# Designing a minibinder against an Enterococcus competence protein

Our target is a competence protein from Enterococcus: MRKKRIFEGKVLSEELSADWDYFFETAAVFNYLNMEEITLVCPVPGKKDTLVLQDRQAYIANEGPLEMIEKFFSTHRLMDYRLMRRTCQSLKGLPSQKVPIVNAHFVLFPITKPEESIWLNPLAVFQLSENNGLCSVQLTNGLTLEIPMIKQSFISLACKAVYSLATYRQDYSLRLLTNGQPLNYVSLPATPFGQTLSRQGMLQQWFLTPGEFANRYKQEEHLHWYRELEDCSALIV

We start from this minibinder: GYEIVEKILRRAPDLELAAEVIVHFLRDKGASAEEVRRIREAVEQMLRDAPPGEEDKREAARIAIPRLAELERELLS

Every structure and every effect on binding that follows is computed, and none is measured.

## Helices 3 and 4 at the edge of the interface

Our first variant is E35→V, in helix 3 of the binder, and it is predicted to bind more tightly than the starting design. The glutamate rests against the target's I236. The valine has no lasting contact in this model, while the binder's P13 picks up one with the target's L78. Taking a charge away from a hydrophobic neighbor may be what helps. We keep V35, and this design becomes the current lead.

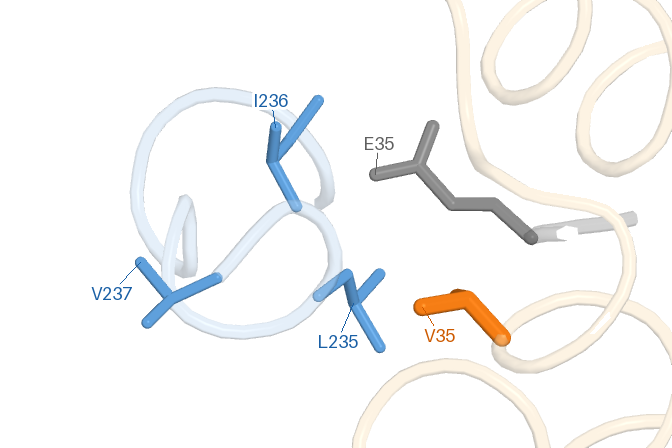
E35→V near the target's L235, I236 and V237, with the old side chain in gray, the new one in orange and target residues in blue. These views use one predicted model apiece and draw its polar contacts as dashes; the discussion ignores those that don't recur across predictions.

Next comes P66→E, in binder helix 4, which leaves predicted binding about where it was. Neither side chain makes a steady contact with the target. Elsewhere, binder K7 comes to lie against target W225, and the salt bridge between binder D56 and target R77 disappears. These changes may cancel, or both may matter little. The current lead keeps its proline.

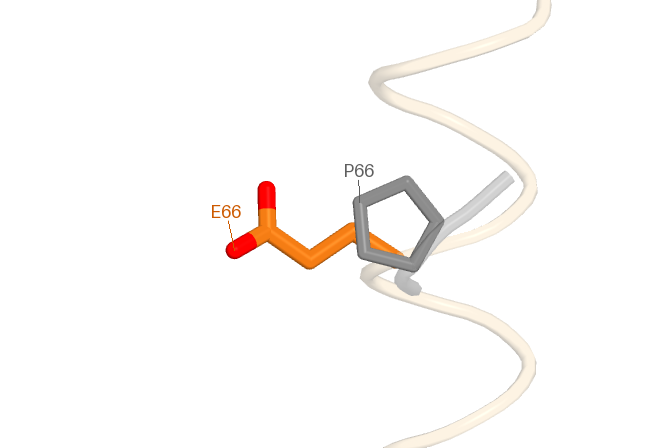
P66→E, with no target residue close enough to be drawn.

## Helix 2 and its neighbors along the target helix

In binder helix 2 we try F25→H, and this variant is predicted to bind far more weakly. The phenylalanine lies against the target's Y226, L229 and E230; with histidine, the binder can no longer be placed reliably. Histidine is also a flat ring, but it is smaller and more polar, so it probably covers this largely nonpolar patch poorly. F25 stays.

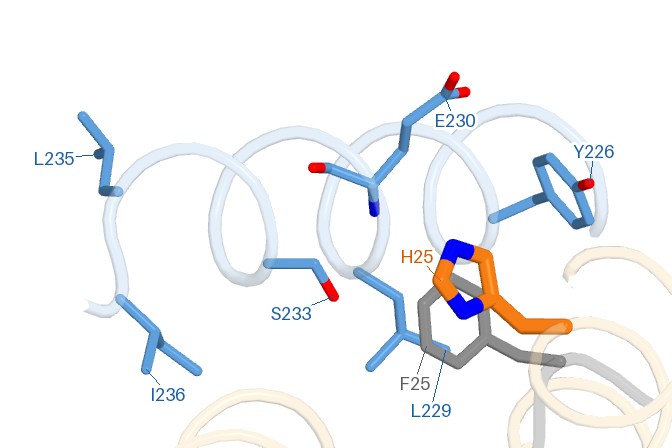
F25→H among the target's Y226, L229, E230 and I236.

Two turns back along the same helix, L17→Y also gives a design expected to bind far more weakly. The leucine touches the target's K218, E221 and H222, all charged or polar. The tyrosine variant yields no dependable model of the complex, so we cannot inspect its contacts. A reasonable guess is that its long, rigid side chain has too little room, and we set it aside.

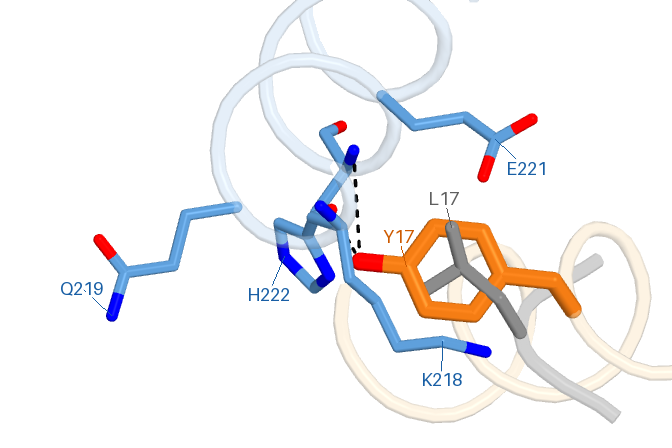
L17→Y beside the target's K218, Q219, E221 and H222.

Returning to helix 3, V35→T is predicted to bind about as tightly as the current lead. Threonine grazes the target's I236, where valine has no steady contact, and binder P13 loses its touch on target L78. The two side chains have nearly the same shape, and a hydroxyl in place of a methyl seems tolerable at this edge. We carry on with valine.

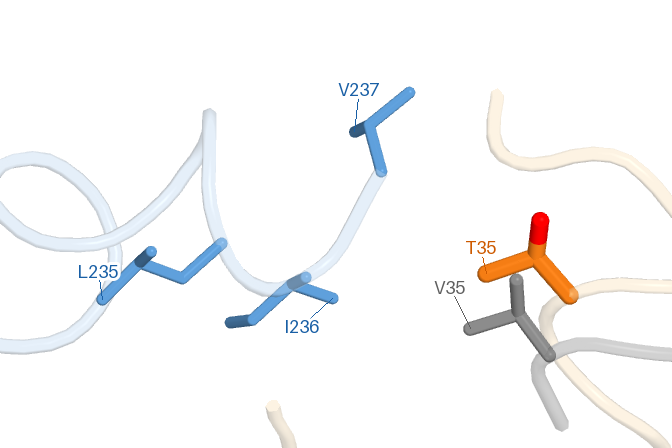
V35→T near the target's L235, I236 and V237.

What about F25→I? The variant is computed to bind far more weakly and is dropped. Where phenylalanine covers the target's Y226, L229 and E230, isoleucine leaves us without a trustworthy arrangement of the two proteins. Consider this alongside histidine: one replacement keeps a ring, the other keeps hydrophobic character, and neither suffices. The patch seems to need both, in a broad, nonpolar aromatic face.

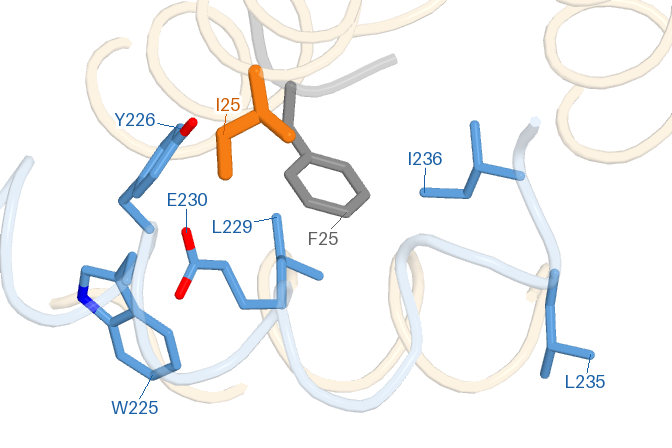
F25→I with the target's W225, Y226, L229 and E230.

Now we make L17→G, and the design is predicted to bind more tightly. Leucine's contacts with the target's K218, E221 and H222 give way to a light brush against H222 and W225. Next door, binder A18 settles against target W225, while binder P13 loses contact with target L78.

Glycine usually costs a helix some stability, so why should it help? Taken with the tyrosine result, this suggests that bulk here obstructs the fit, and that removing it lets helix 2 sit more closely. G17 joins V35 in the current lead.

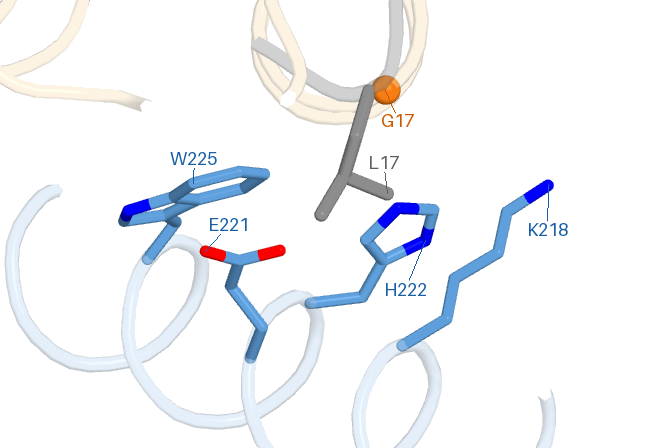
L17→G facing the target's K218, E221, H222 and W225.

With the adjacent replacement, A18→E, the binder is expected to bind far more weakly. Alanine puts its methyl group against the target's W225, whereas the glutamate variant has no convincing bound position. A longer, charged side chain would probably crowd the tryptophan and lose some of its surrounding water, which is costly for a carboxylate. We retain alanine.

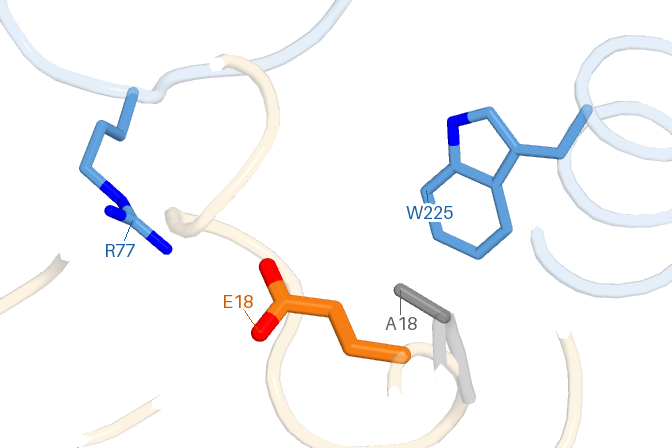
A18→E laid onto the earlier design's pose, with the target's R77 and W225.

Farther along helix 2 we try D28→Y, and the prediction is that it binds far more weakly. Aspartate forms a hydrogen bond with the target's Y226, which the new tyrosine only skims. Binder I4 gains a contact with target I236, apparently too little to compensate. The likely lesson is that a tyrosine on the target can be better served by a short polar partner than by another ring. D28 remains.

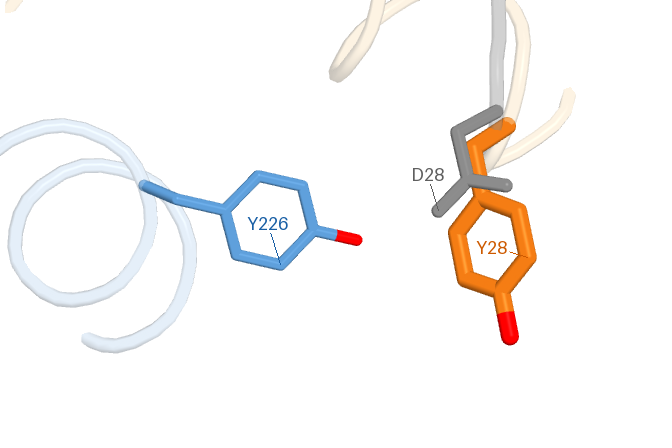
D28→Y next to the target's Y226.

## Around the target's W225 and R77

Moving to binder helix 1, K7→Y is predicted to bind far more weakly. The lysine makes only glancing contact with the target's E228, yet with tyrosine the placement of the whole binder becomes uncertain. Losing a positive charge near that glutamate could contribute, but so slight a contact does not explain so large an effect. The current lead is unchanged.

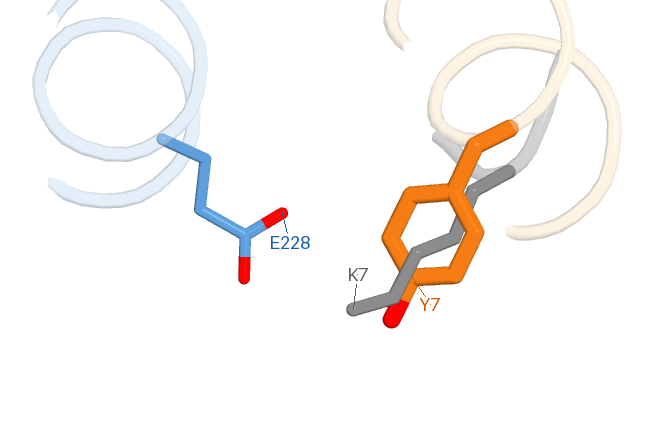
K7→Y near the target's E228.

In helix 4, K57→T gives a variant that is modelled to bind more tightly. Lysine has no lasting contact, while threonine just reaches the target's R77. Meanwhile, target W225 gains a contact with binder R11 and loses the one with binder A18. A short, neutral side chain plausibly suits the neighborhood of an arginine better than another positive charge does. We carry T57 forward with V35 and G17.

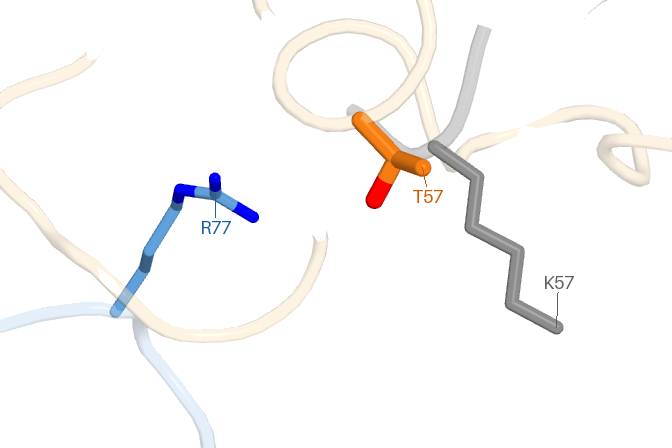
K57→T beside the target's R77.

Back in helix 1, L9→V is expected to bind more weakly. Both residues form a hydrogen bond to the target's R77 through the backbone, so that link survives, but binder R11 loses its contact with target W225. Valine branches close to the backbone and is less comfortable in a helix than leucine, which may disturb this stretch of the binder. We stay with L9.

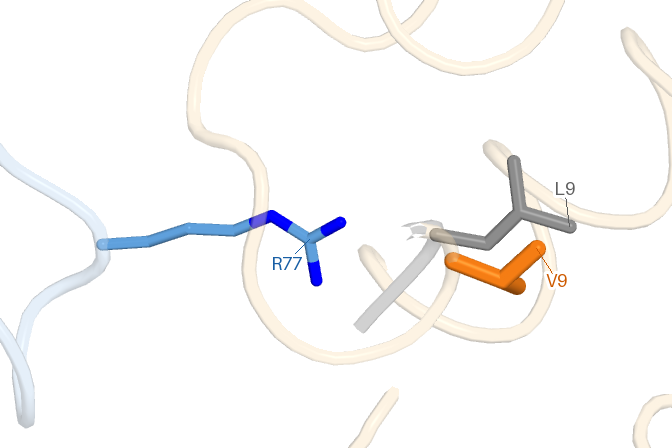
L9→V with the target's R77.

Two residues on, R11→Q is also predicted to bind more weakly. Arginine lies against the target's W225, and so does glutamine. In principle, a positive charge can interact favorably with a tryptophan ring, but the contacts themselves show no difference that accounts for the result. Arginine stays in the current lead.

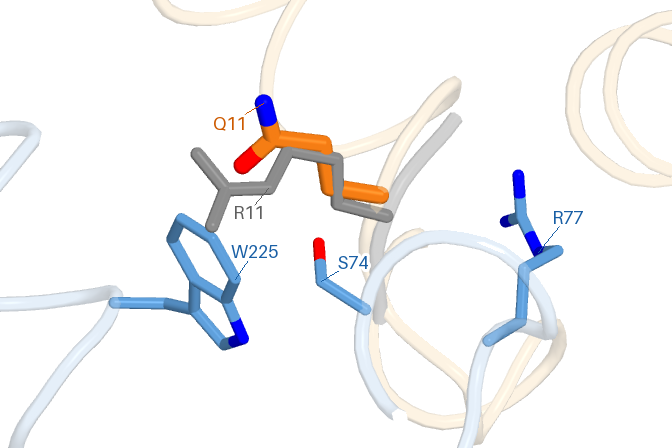
R11→Q among the target's S74, R77 and W225.

## The binder's loop and the adjoining helix 1

In the loop between helices 1 and 2 we make P13→F, and this variant is predicted to bind more tightly. Proline touches the target's L78 and E221. Phenylalanine keeps L78, reaches the target's M79, Y168, Y172 and Y217, and makes a backbone hydrogen bond with E221. Its neighbor, binder D14, now lies against target K218 and forms its own backbone hydrogen bond with E221, and the two negative charges are no longer close.

The ring appears to fill a hydrophobic, tyrosine-rich pocket beyond proline's reach. Replacing proline also frees a backbone NH and may let the loop adjust, though we cannot separate these effects. F13 enters the current lead.

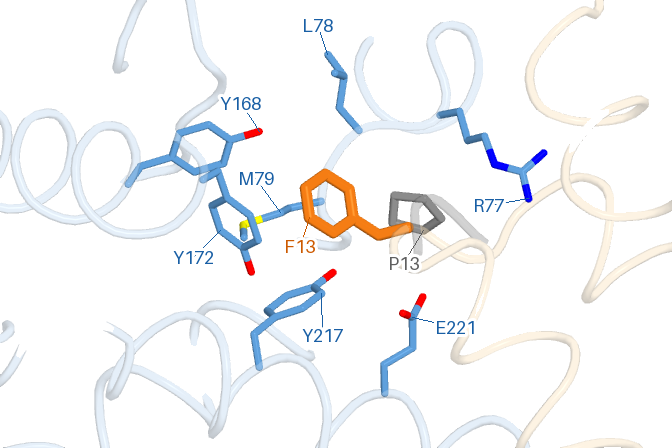
P13→F with the target's L78, M79, Y168, Y172, Y217 and E221.

On this new background we try R11→Q again, and predicted binding is essentially unchanged. As before, both side chains rest against the target's W225. The same replacement can therefore have different effects in different designs; perhaps the loop carrying F13 makes the residue at position 11 less important. With nothing gained, we keep R11.

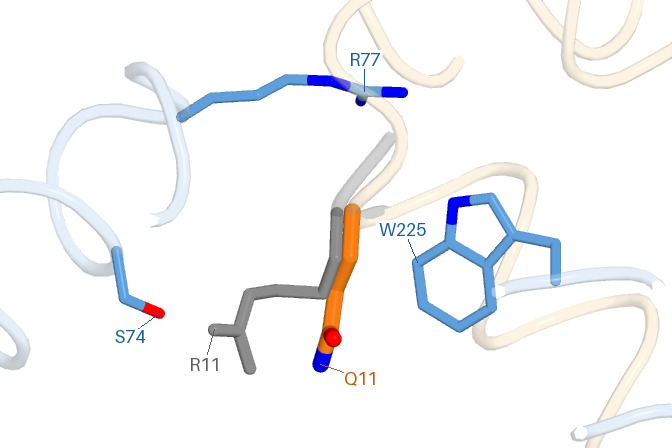
R11→Q in the design carrying F13, near the target's S74, R77 and W225.

With K7→L, the design is computed to bind about as tightly as the current lead. Lysine now lies against the target's W225, and leucine does the same, presumably standing in for the hydrocarbon part of lysine. The positive charge thus looks dispensable here. Tyrosine's earlier trouble may have been its size or shape, although that was on a different background. K7 is retained.

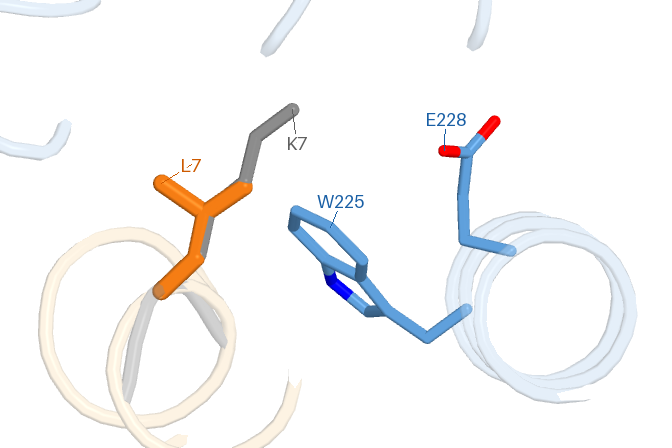
K7→L beside the target's W225 and E228.

Then we try L9→W, which is predicted to bind more weakly. The backbone hydrogen bond to the target's R77 persists, and binder D56 even regains its salt bridge with that arginine, so the contacts offer no explanation. Since both a smaller and a larger side chain do worse, leucine may simply fit the binder's own structure best. We keep it.

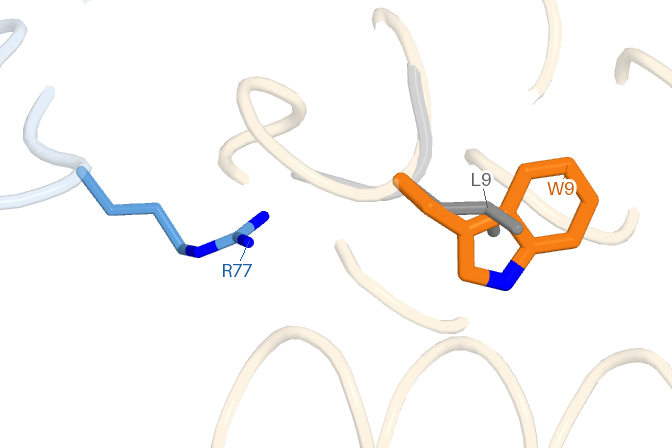
L9→W next to the target's R77.

## The interface as a whole

The best design overall carries L17→G + E35→V + K57→T + P13→F, and it is predicted to bind far more tightly than the starting design, with a confidently modelled interface.

Here is its sequence: GYEIVEKILRRAFDLEGAAEVIVHFLRDKGASAEVVRRIREAVEQMLRDAPPGEEDTREAARIAIPRLAELERELLS

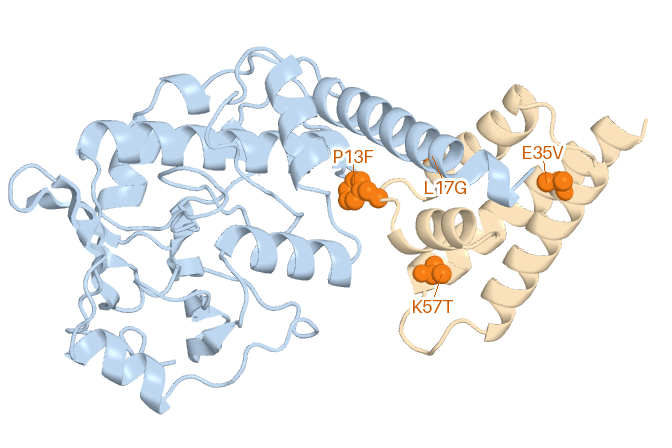
The whole final complex, with the target in pale blue, the binder in pale orange and the side chains that differ from the start as orange spheres.

So what does this target want? The predictions favor two aromatic anchors on the binder. F13 occupies the pocket formed by the target's L78, M79, Y168, Y172 and Y217. F25 covers the target's Y226, L229 and E230, and in the final model also reaches S233 and I236. Binder I4, I8 and V21 add nonpolar surface along the target helix that carries W225 and L229, though no variant tests them.

Around these anchors, the models favor well-placed polar partners. Binder D28 forms a hydrogen bond with target Y226, and the untested H24, E20 and K29 pair with the target's H222, K218 and E230, respectively. Target R77 is held by backbone hydrogen bonds from binder L9, R10 and A12, and in the final model by a hydrogen bond with the small, neutral T57. The predictions also favor very small residues at binder positions 17 and 18, leucine at 9, and an uncharged residue such as valine or threonine at 35, beside target I236.

On the binder, the predictions argue against bulk at 17, a long acidic side chain at 18, tyrosine at 7 or 28, and a lysine at 57 near the target's R77. At position 25, they favor giving up neither the ring nor its hydrophobic character.